User: The target is a phage DNA packaging protein from Eubacteriales.

Target sequence: MAEISAELINSAKGWLRIGSRDEEIRQVVEACLMDLLIGGVVKVDPEDPLIQQALKLYLKSQFGYDSNAETFGQAYEHLKAALALCGDYNRR

Starting nanobody, numbered sequentially: QVQLVESGGGLVQAGGSLRLSCAASESISSINALGWFRQAPGPEREFVATIITAVGKTYYRNSVKGRFTISRDNAKNTVYLQMNNMKPEDTAVYYCAALYLTSSGIYTMEDYWGQGTQVTVSS

A model of the two together, with the target as the first chain:
């Protein structure tokens, strides 16, 4: 079972502007990574800028503090679909 | 290595309902995602439904959305597929899958499968 690095958790906290809730954030990061993999995005590199953008959008959709959560969720689904069709991301 | 055992398959009339069960040999709360796939008498295994365990989010193949429901019972280490308003095109062998997040520099997925249970929908 993979561990989510402290660096990624800290990045996620920065994207959300949250100083706590590390375990909750970890679970949502894990869920996003699984969602990408199930959806056919199979080269999920946590240092890749588009993977980071997907994580950012997903996290903002799940931790949404305002009316923009649905918009972030739609953007995430759009990016996921695009990555799943891109050869750089859908091949092992 | 997790072992998965499906049950609850059988013959049902069109419009009927059936509930599949998948018992896991490990705690299902430790599995990153659980899912159901099916293989009709044609060549390809197709996605039916998944649940991502950490957040409980579910996904469905469009042709089953609104008719099928994936759920779980952590105390029984069991995931379920409730199939309502069944159609002849739902006829297939149904497989339970356990999906684990893995890492070796990048994130990848490891999958484990049950042996399947036959579902047949007569018209």
């Amino acid at each position: 079972m993979a561990e989510i690095s402290a660096e990624l958790i800290n990045s996620a906290k920065g994207w959300l502007r949250i100083g706590s809730r590390d375990e909750e954030i970890r679970q949502v990061v894990e869920a996003c990574l699984m969602d990408l993999l199930i959806g056919g995005v199979v080269k999920v590199d946590p240092e890749d800028p588009l993977i980071q953008q997907a994580l950012k959008l997903y996290l903002k959709s799940q931790f949404g503090y305002d009316s923009n959560a649905e918009t972030f969720g739609q953007a995430y689904e759009h990016l996921k679909a695009a990555l799943a069709l891109c050869g750089d991301y859908n091949r092992r | 290595q997790v072992q998965l055992v499906e049950s609850g398959g059988g013959l049902v009339q069109a419009g009927g309902s059936l509930r599949l069960s998948c018992a896991a040999s490990e705690s299902i709360s430790s599995i990153n995602a659980l899912g159901w796939f099916r293989q009709a008498p044609g060549p390809e295994r197709e996605f039916v439904a998944t649940i991502i365990t950490a957040v409980g989010k579910t996904y469905y193949r469009n042709s089953v959305k609104g008719r099928f429901t994936i759920s779980r019972d952590n105390a029984k280490n069991t995931v379920y597929l409730q199939m309502n308003n069944m159609k002849p095109e739902d006829t297939a062998v149904y497989y339970c899958a356990a999906l684990y997040l893995t890492s070796s520099g990048i994130y990848t997925m490891e999958d484990y499968w049950g042996q399947g249970t036959q579902v047949t929908v007569s018209s």

All structures and binding effects here are computed, and none is measured. What does mutating the binder's leucine 101 to threonine do?

Advisor: Predicted affinity is much lower. Leu101, in CDR3, rests against the target's Ala2, Leu33 and Met34. Threonine keeps the backbone hydrogen bond to Ala2 but loses that packing, suggesting it is too small and polar for this hydrophobic patch.

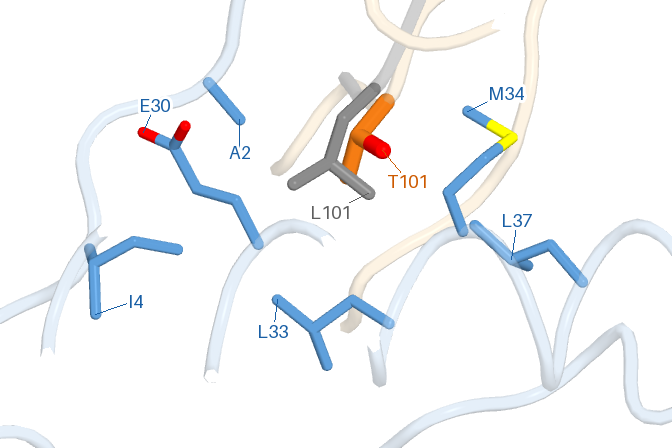
Leucine 101 to threonine near the target's Ala2, Leu33 and Met34, with the old side chain gray, the new orange and target residues blue. Here and below, any dashes link polar atoms that lie close in one sampled model; the discussion ignores those that don't recur across predictions.

User: What about serine 30 to aspartate?

Advisor: The predicted effect is neutral. Either residue at this CDR1 position only grazes the target's Met1, so the parent sequence stays.

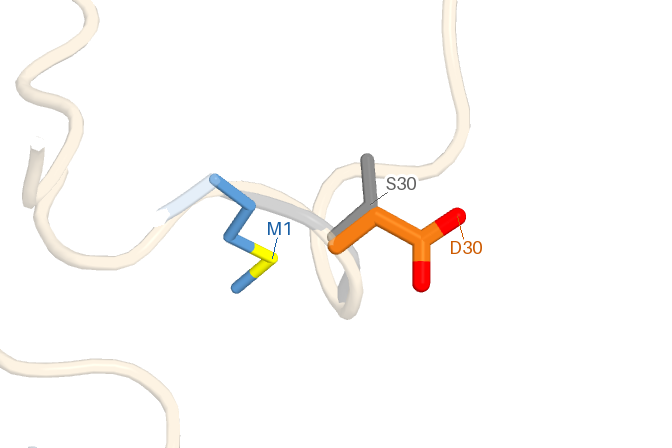
Serine 30 to aspartate beside the target's Met1.

User: And alanine 54 to asparagine, tyrosine 59 to phenylalanine and leucine 101 to valine?

Advisor: This mutant underperforms badly in silico, with no reliable binding geometry. Ala54 normally touches the target's Gln27, and Tyr59 hydrogen-bonds to its Asp35. Phenylalanine lacks the hydroxyl and valine shortens position 101, but their effects cannot be separated.

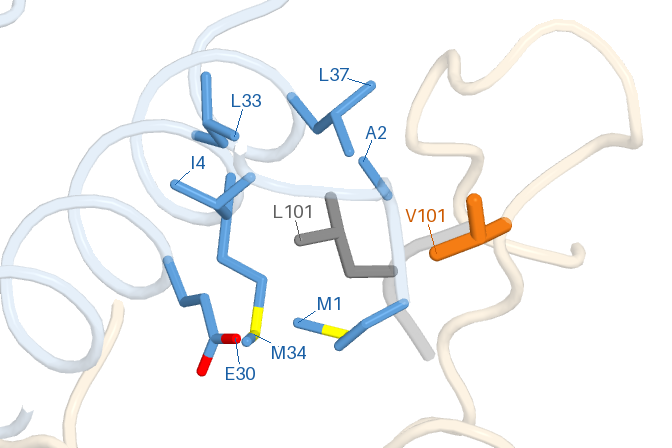
Leucine 101 to valine near the target's Leu33 and Met34.

User: How about valine 55 to threonine, leucine 101 to alanine and tyrosine 107 to histidine?

Advisor: The mutant is far inferior by the score, and its placement is uncertain. Val55 contacts the target's Val28 and Ala31, while Tyr107 lies against its Ala2, Ile4, Leu33, Val44 and Pro46. Each mutation reduces hydrophobic surface, so any could contribute.

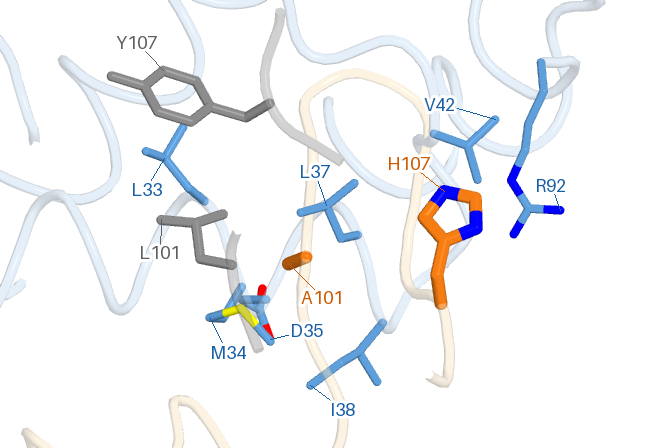
Tyrosine 107 to histidine and leucine 101 to alanine, overlaid on the parent complex near the target's Leu33, Met34 and Leu37.

User: What happens with valine 55 to isoleucine and leucine 99 to methionine?

Advisor: Predicted affinity is higher, and this becomes the parent sequence. Ile55, in CDR2, keeps the target's Val28 and Ala31 and also reaches Gln27, while Met99 retains the contact with its Ile38. The binder's Met109 gains Ile38 too, and Tyr59 moves its hydrogen bond from the target's Asp35 to Tyr58. Fuller packing may explain the gain, though neither mutation is isolated.

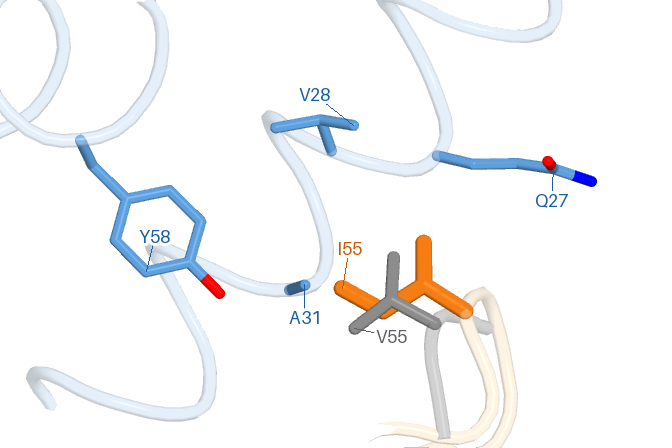
Valine 55 to isoleucine among the target's Gln27, Val28, Ala31 and Tyr58.

User: And isoleucine 55 to threonine?

Advisor: The predicted effect is strongly negative, leaving no dependable model of the complex. Threonine is shorter and brings a hydroxyl toward the target's Val28 and Ala31, which apparently need a nonpolar partner.

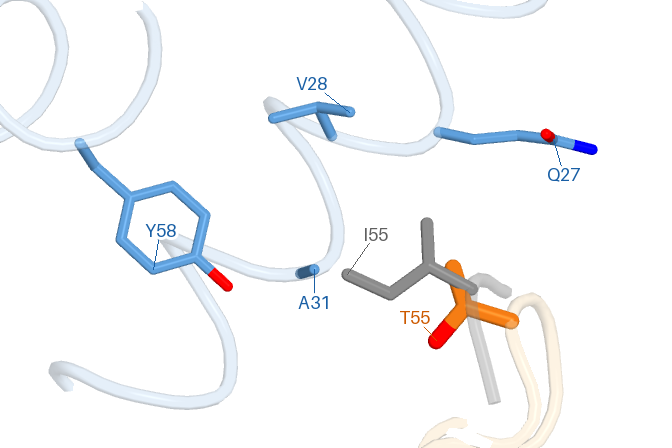
Isoleucine 55 to threonine, overlaid on the parent complex by the target's Gln27, Val28 and Ala31.

User: What about asparagine 32 to leucine with tyrosine 107 to phenylalanine?

Advisor: Predicted affinity is far lower, and the binder finds no clear position. Leucine cannot make Asn32's hydrogen bond to the target's Glu30. Phenylalanine keeps the ring at 107 but drops the hydroxyl. Either loss could matter.

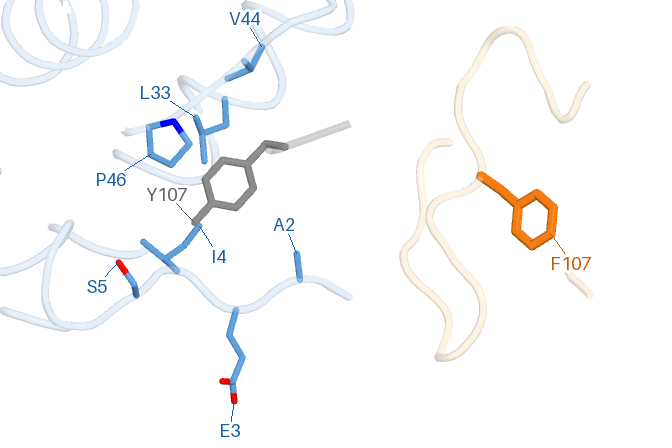
Tyrosine 107 to phenylalanine, overlaid on the parent complex near the target's Ile4, Ser5 and Pro46.

User: How do tyrosine 59 to tryptophan, isoleucine 106 to glutamate and tyrosine 107 to serine fare?

Advisor: They underperform heavily in silico, with the docking unresolved. Ile106 leans on the target's Lys43 and Asp45, and glutamate might be repelled by the latter. Serine removes Tyr107's broadly packed ring, and tryptophan adds bulk at 59, so the cause is ambiguous.

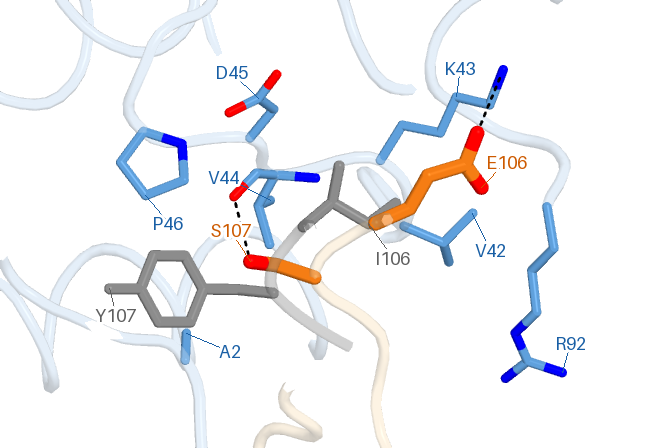
Tyrosine 107 to serine and isoleucine 106 to glutamate near the target's Lys43, Val44 and Asp45.

User: And isoleucine 52 to valine, alanine 54 to tyrosine and isoleucine 106 to phenylalanine?

Advisor: By the score this mutant is greatly inferior, and no trustworthy arrangement emerges. Valine trims a side chain touching the target's Ala31 and Asp35, while the new rings may crowd positions 54 and 106.

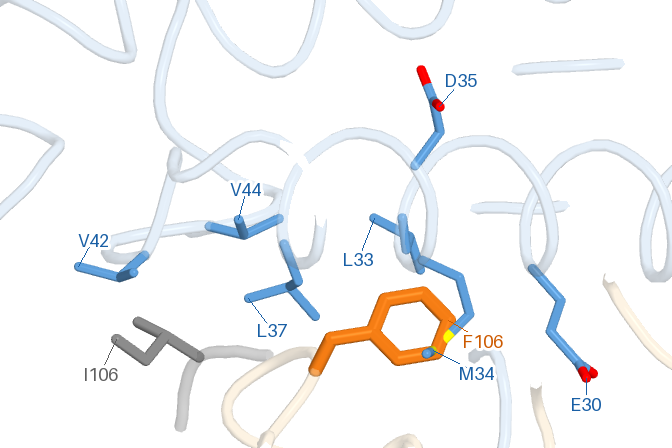
Isoleucine 106 to phenylalanine, overlaid on the parent complex with the target's Leu37, Val42 and Val44.

User: What does threonine 53 to arginine do?

Advisor: It outperforms the parent sequence in silico and replaces it. Thr53 has no lasting target contact, whereas arginine forms a salt bridge with the target's Glu30 and touches its Met1. The binder's Ala54 also settles against Glu30 and Ala31. These gains seem to outweigh the like charge of the target's nearby Arg26.

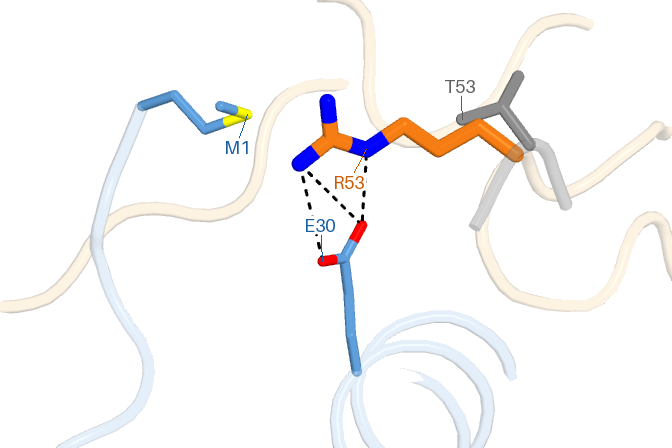
Threonine 53 to arginine beside the target's Met1 and Glu30.

User: How about leucine 101 to glycine, glycine 105 to serine and threonine 108 to lysine?

Advisor: The predicted effect is sharply negative, with the binding mode undefined. Gly105 and Thr108 only skim the target, whereas glycine at 101 removes the side chain covering its Leu33 and Met34. That is a plausible cause, though not isolated here.

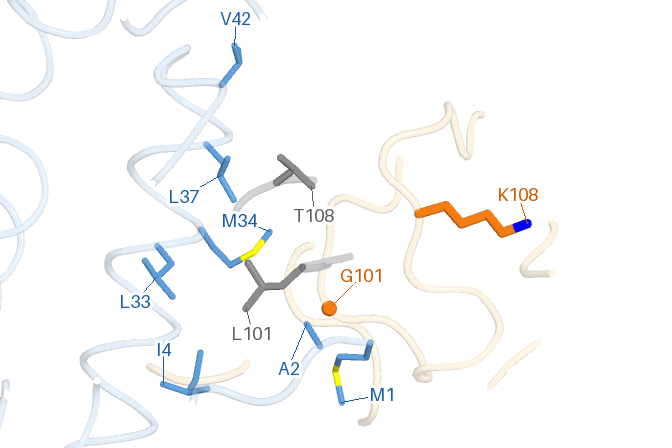
Leucine 101 to glycine and threonine 108 to lysine, overlaid on the parent complex near the target's Leu33, Met34 and Val42.

User: And aspartate 111 to glutamate?

Advisor: Predicted affinity is essentially unchanged. Neither residue holds a contact with the target, and the mutation is not kept.

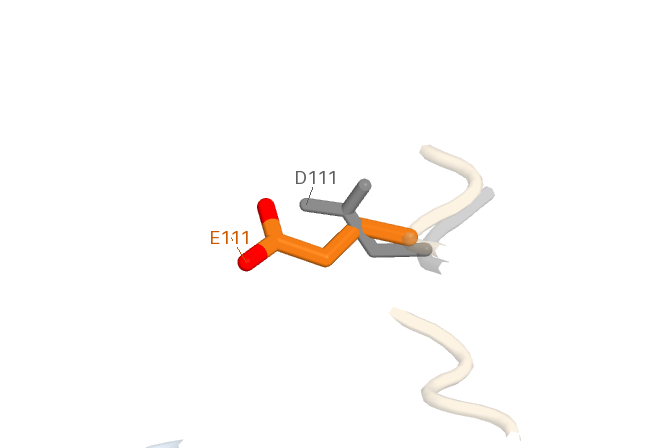
Aspartate 111 to glutamate, with no target residue close enough to draw.

User: What about lysine 57 to arginine?

Advisor: The mutant is level by the score, so Lys57 stays. Lysine has no consistent partner, and although arginine hydrogen-bonds to the target's Gln62, that brings no evident benefit.

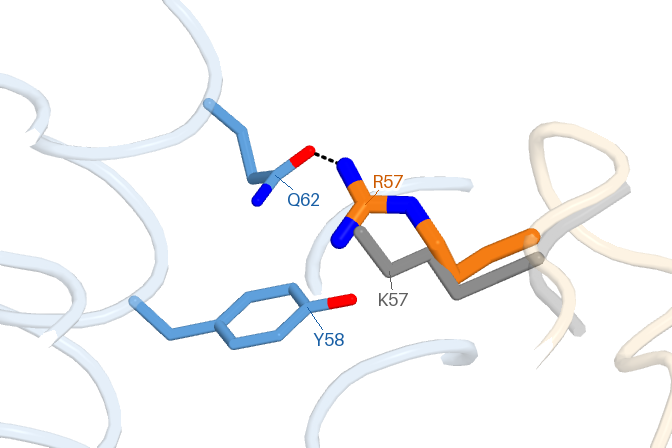
Lysine 57 to arginine near the target's Tyr58 and Gln62.

User: And methionine 99 to lysine with threonine 102 to valine?

Advisor: Predicted affinity is much lower, and the complex cannot be modelled with confidence. Lysine puts a charge where Met99 meets the target's hydrophobic Ile38. That seems the likelier cause, since Thr102 only brushes its Ala2, but valine may contribute.

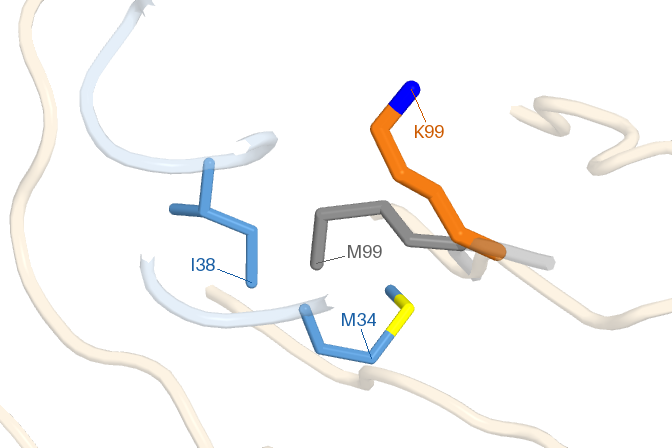
Methionine 99 to lysine, overlaid on the parent complex by the target's Met34 and Ile38.

User: What comes of tyrosine 59 to serine, leucine 101 to isoleucine and aspartate 111 to glutamate?

Advisor: The predicted effect is positive, making this the parent sequence. Ser59 gives up tyrosine's hydrogen bond to the target's Asp35, and the binder's Lys57 now forms a salt bridge there, perhaps using the freed space. Ile101 loses the target's Leu33 but keeps Met34 and the backbone bond to Ala2. The binder's Ala33 and Met99 also gain Met34. Glu111, neutral alone earlier, just grazes the target's Arg92. No single mutation can take the credit.

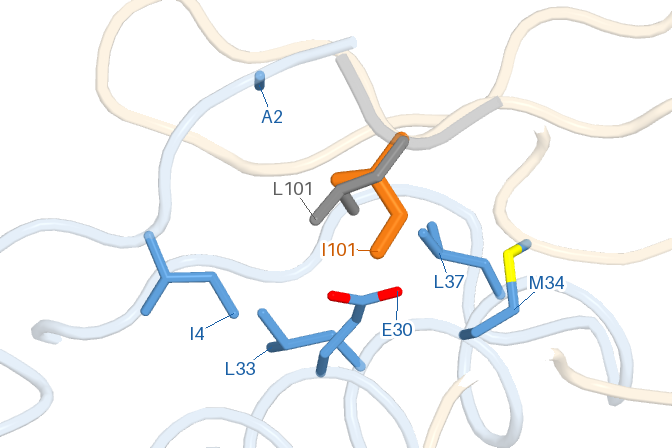
Leucine 101 to isoleucine near the target's Ala2, Leu33 and Met34.

User: How about serine 103 to leucine?

Advisor: It is inferior by the score. Serine lightly touches the target's Ala2, and leucine only skims Glu3. Meanwhile the binder's Ile101 loses its backbone bond to Ala2 and Thr108 leaves the target's Lys43, suggesting that the bulk disturbs CDR3.

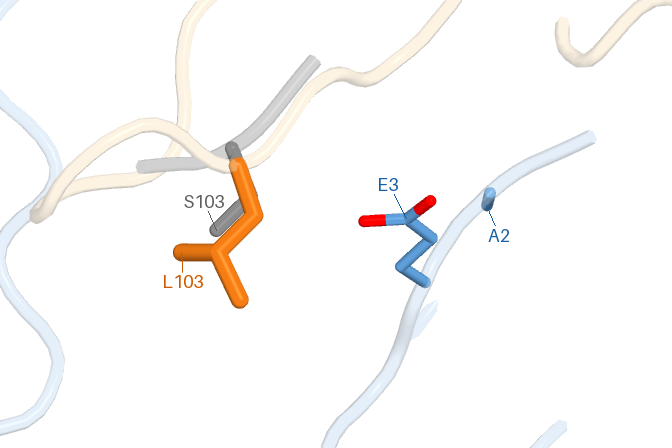
Serine 103 to leucine beside the target's Ala2 and Glu3.

User: And asparagine 32 to arginine with threonine 50 to isoleucine?

Advisor: The pair underperforms by a wide margin in silico. Arg32 forms a salt bridge with the target's Glu30 but loses asparagine's contacts with Met1 and Met34, while Ile50 adds Met34 to threonine's Ile38 contact. The binder shifts, its Arg53 loses the Glu30 bridge, and its Ile52 leaves the target's Asp35 and Ile38. The arginines may compete, or Ile50 may force the shift.

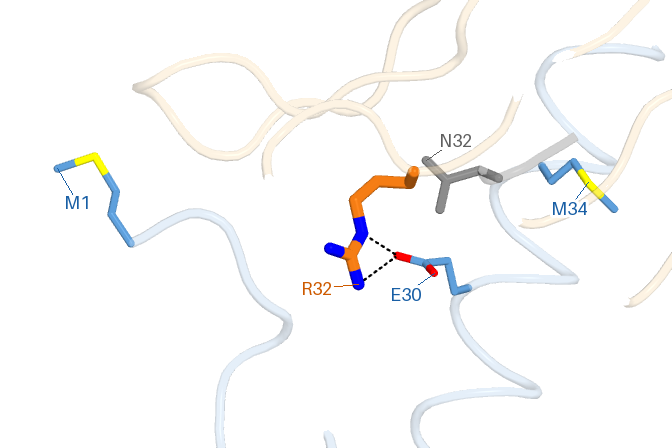
Asparagine 32 to arginine near the target's Met1, Glu30 and Met34.

User: Which design is best overall, and what does this target want?

Advisor: The best carries Arg53, Ile55, Ser59, Met99, Ile101 and Glu111. It is far superior to the start by the score, with a confidently predicted interface.

Its sequence is: QVQLVESGGGLVQAGGSLRLSCAASESISSINALGWFRQAPGPEREFVATIIRAIGKTSYRNSVKGRFTISRDNAKNTVYLQMNNMKPEDTAVYYCAAMYITSSGIYTMEEYWGQGTQVTVSS

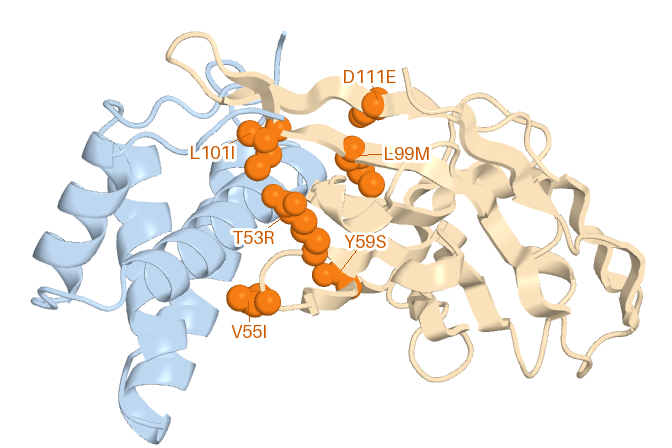
The whole final complex, with the target pale blue, the binder pale orange and side chains that differ from the start as orange spheres.

The predictions favor hydrophobic side chains along the target's helix from Gln27 to Ile38: the binder's Ile55 at Val28 and Ala31, with Ile52, Met99, Ile101 and Met109 around Met34. The binder's Ile106 and Tyr107 cover the target's Lys43 to Pro46 loop, with backbone bonds from Tyr107 to Val44 and from Ile101 to Ala2. The target's acidic residues take polar partners, Asn32 and Arg53 at Glu30 and Lys57 at Asp35.

The predictions disfavor small polar residues at binder positions 55 and 101, and leucine's bulk at 103. Charge at 99, a second arginine near the target's Glu30 and replacements for Tyr107 also look risky, though these appear only alongside other mutations.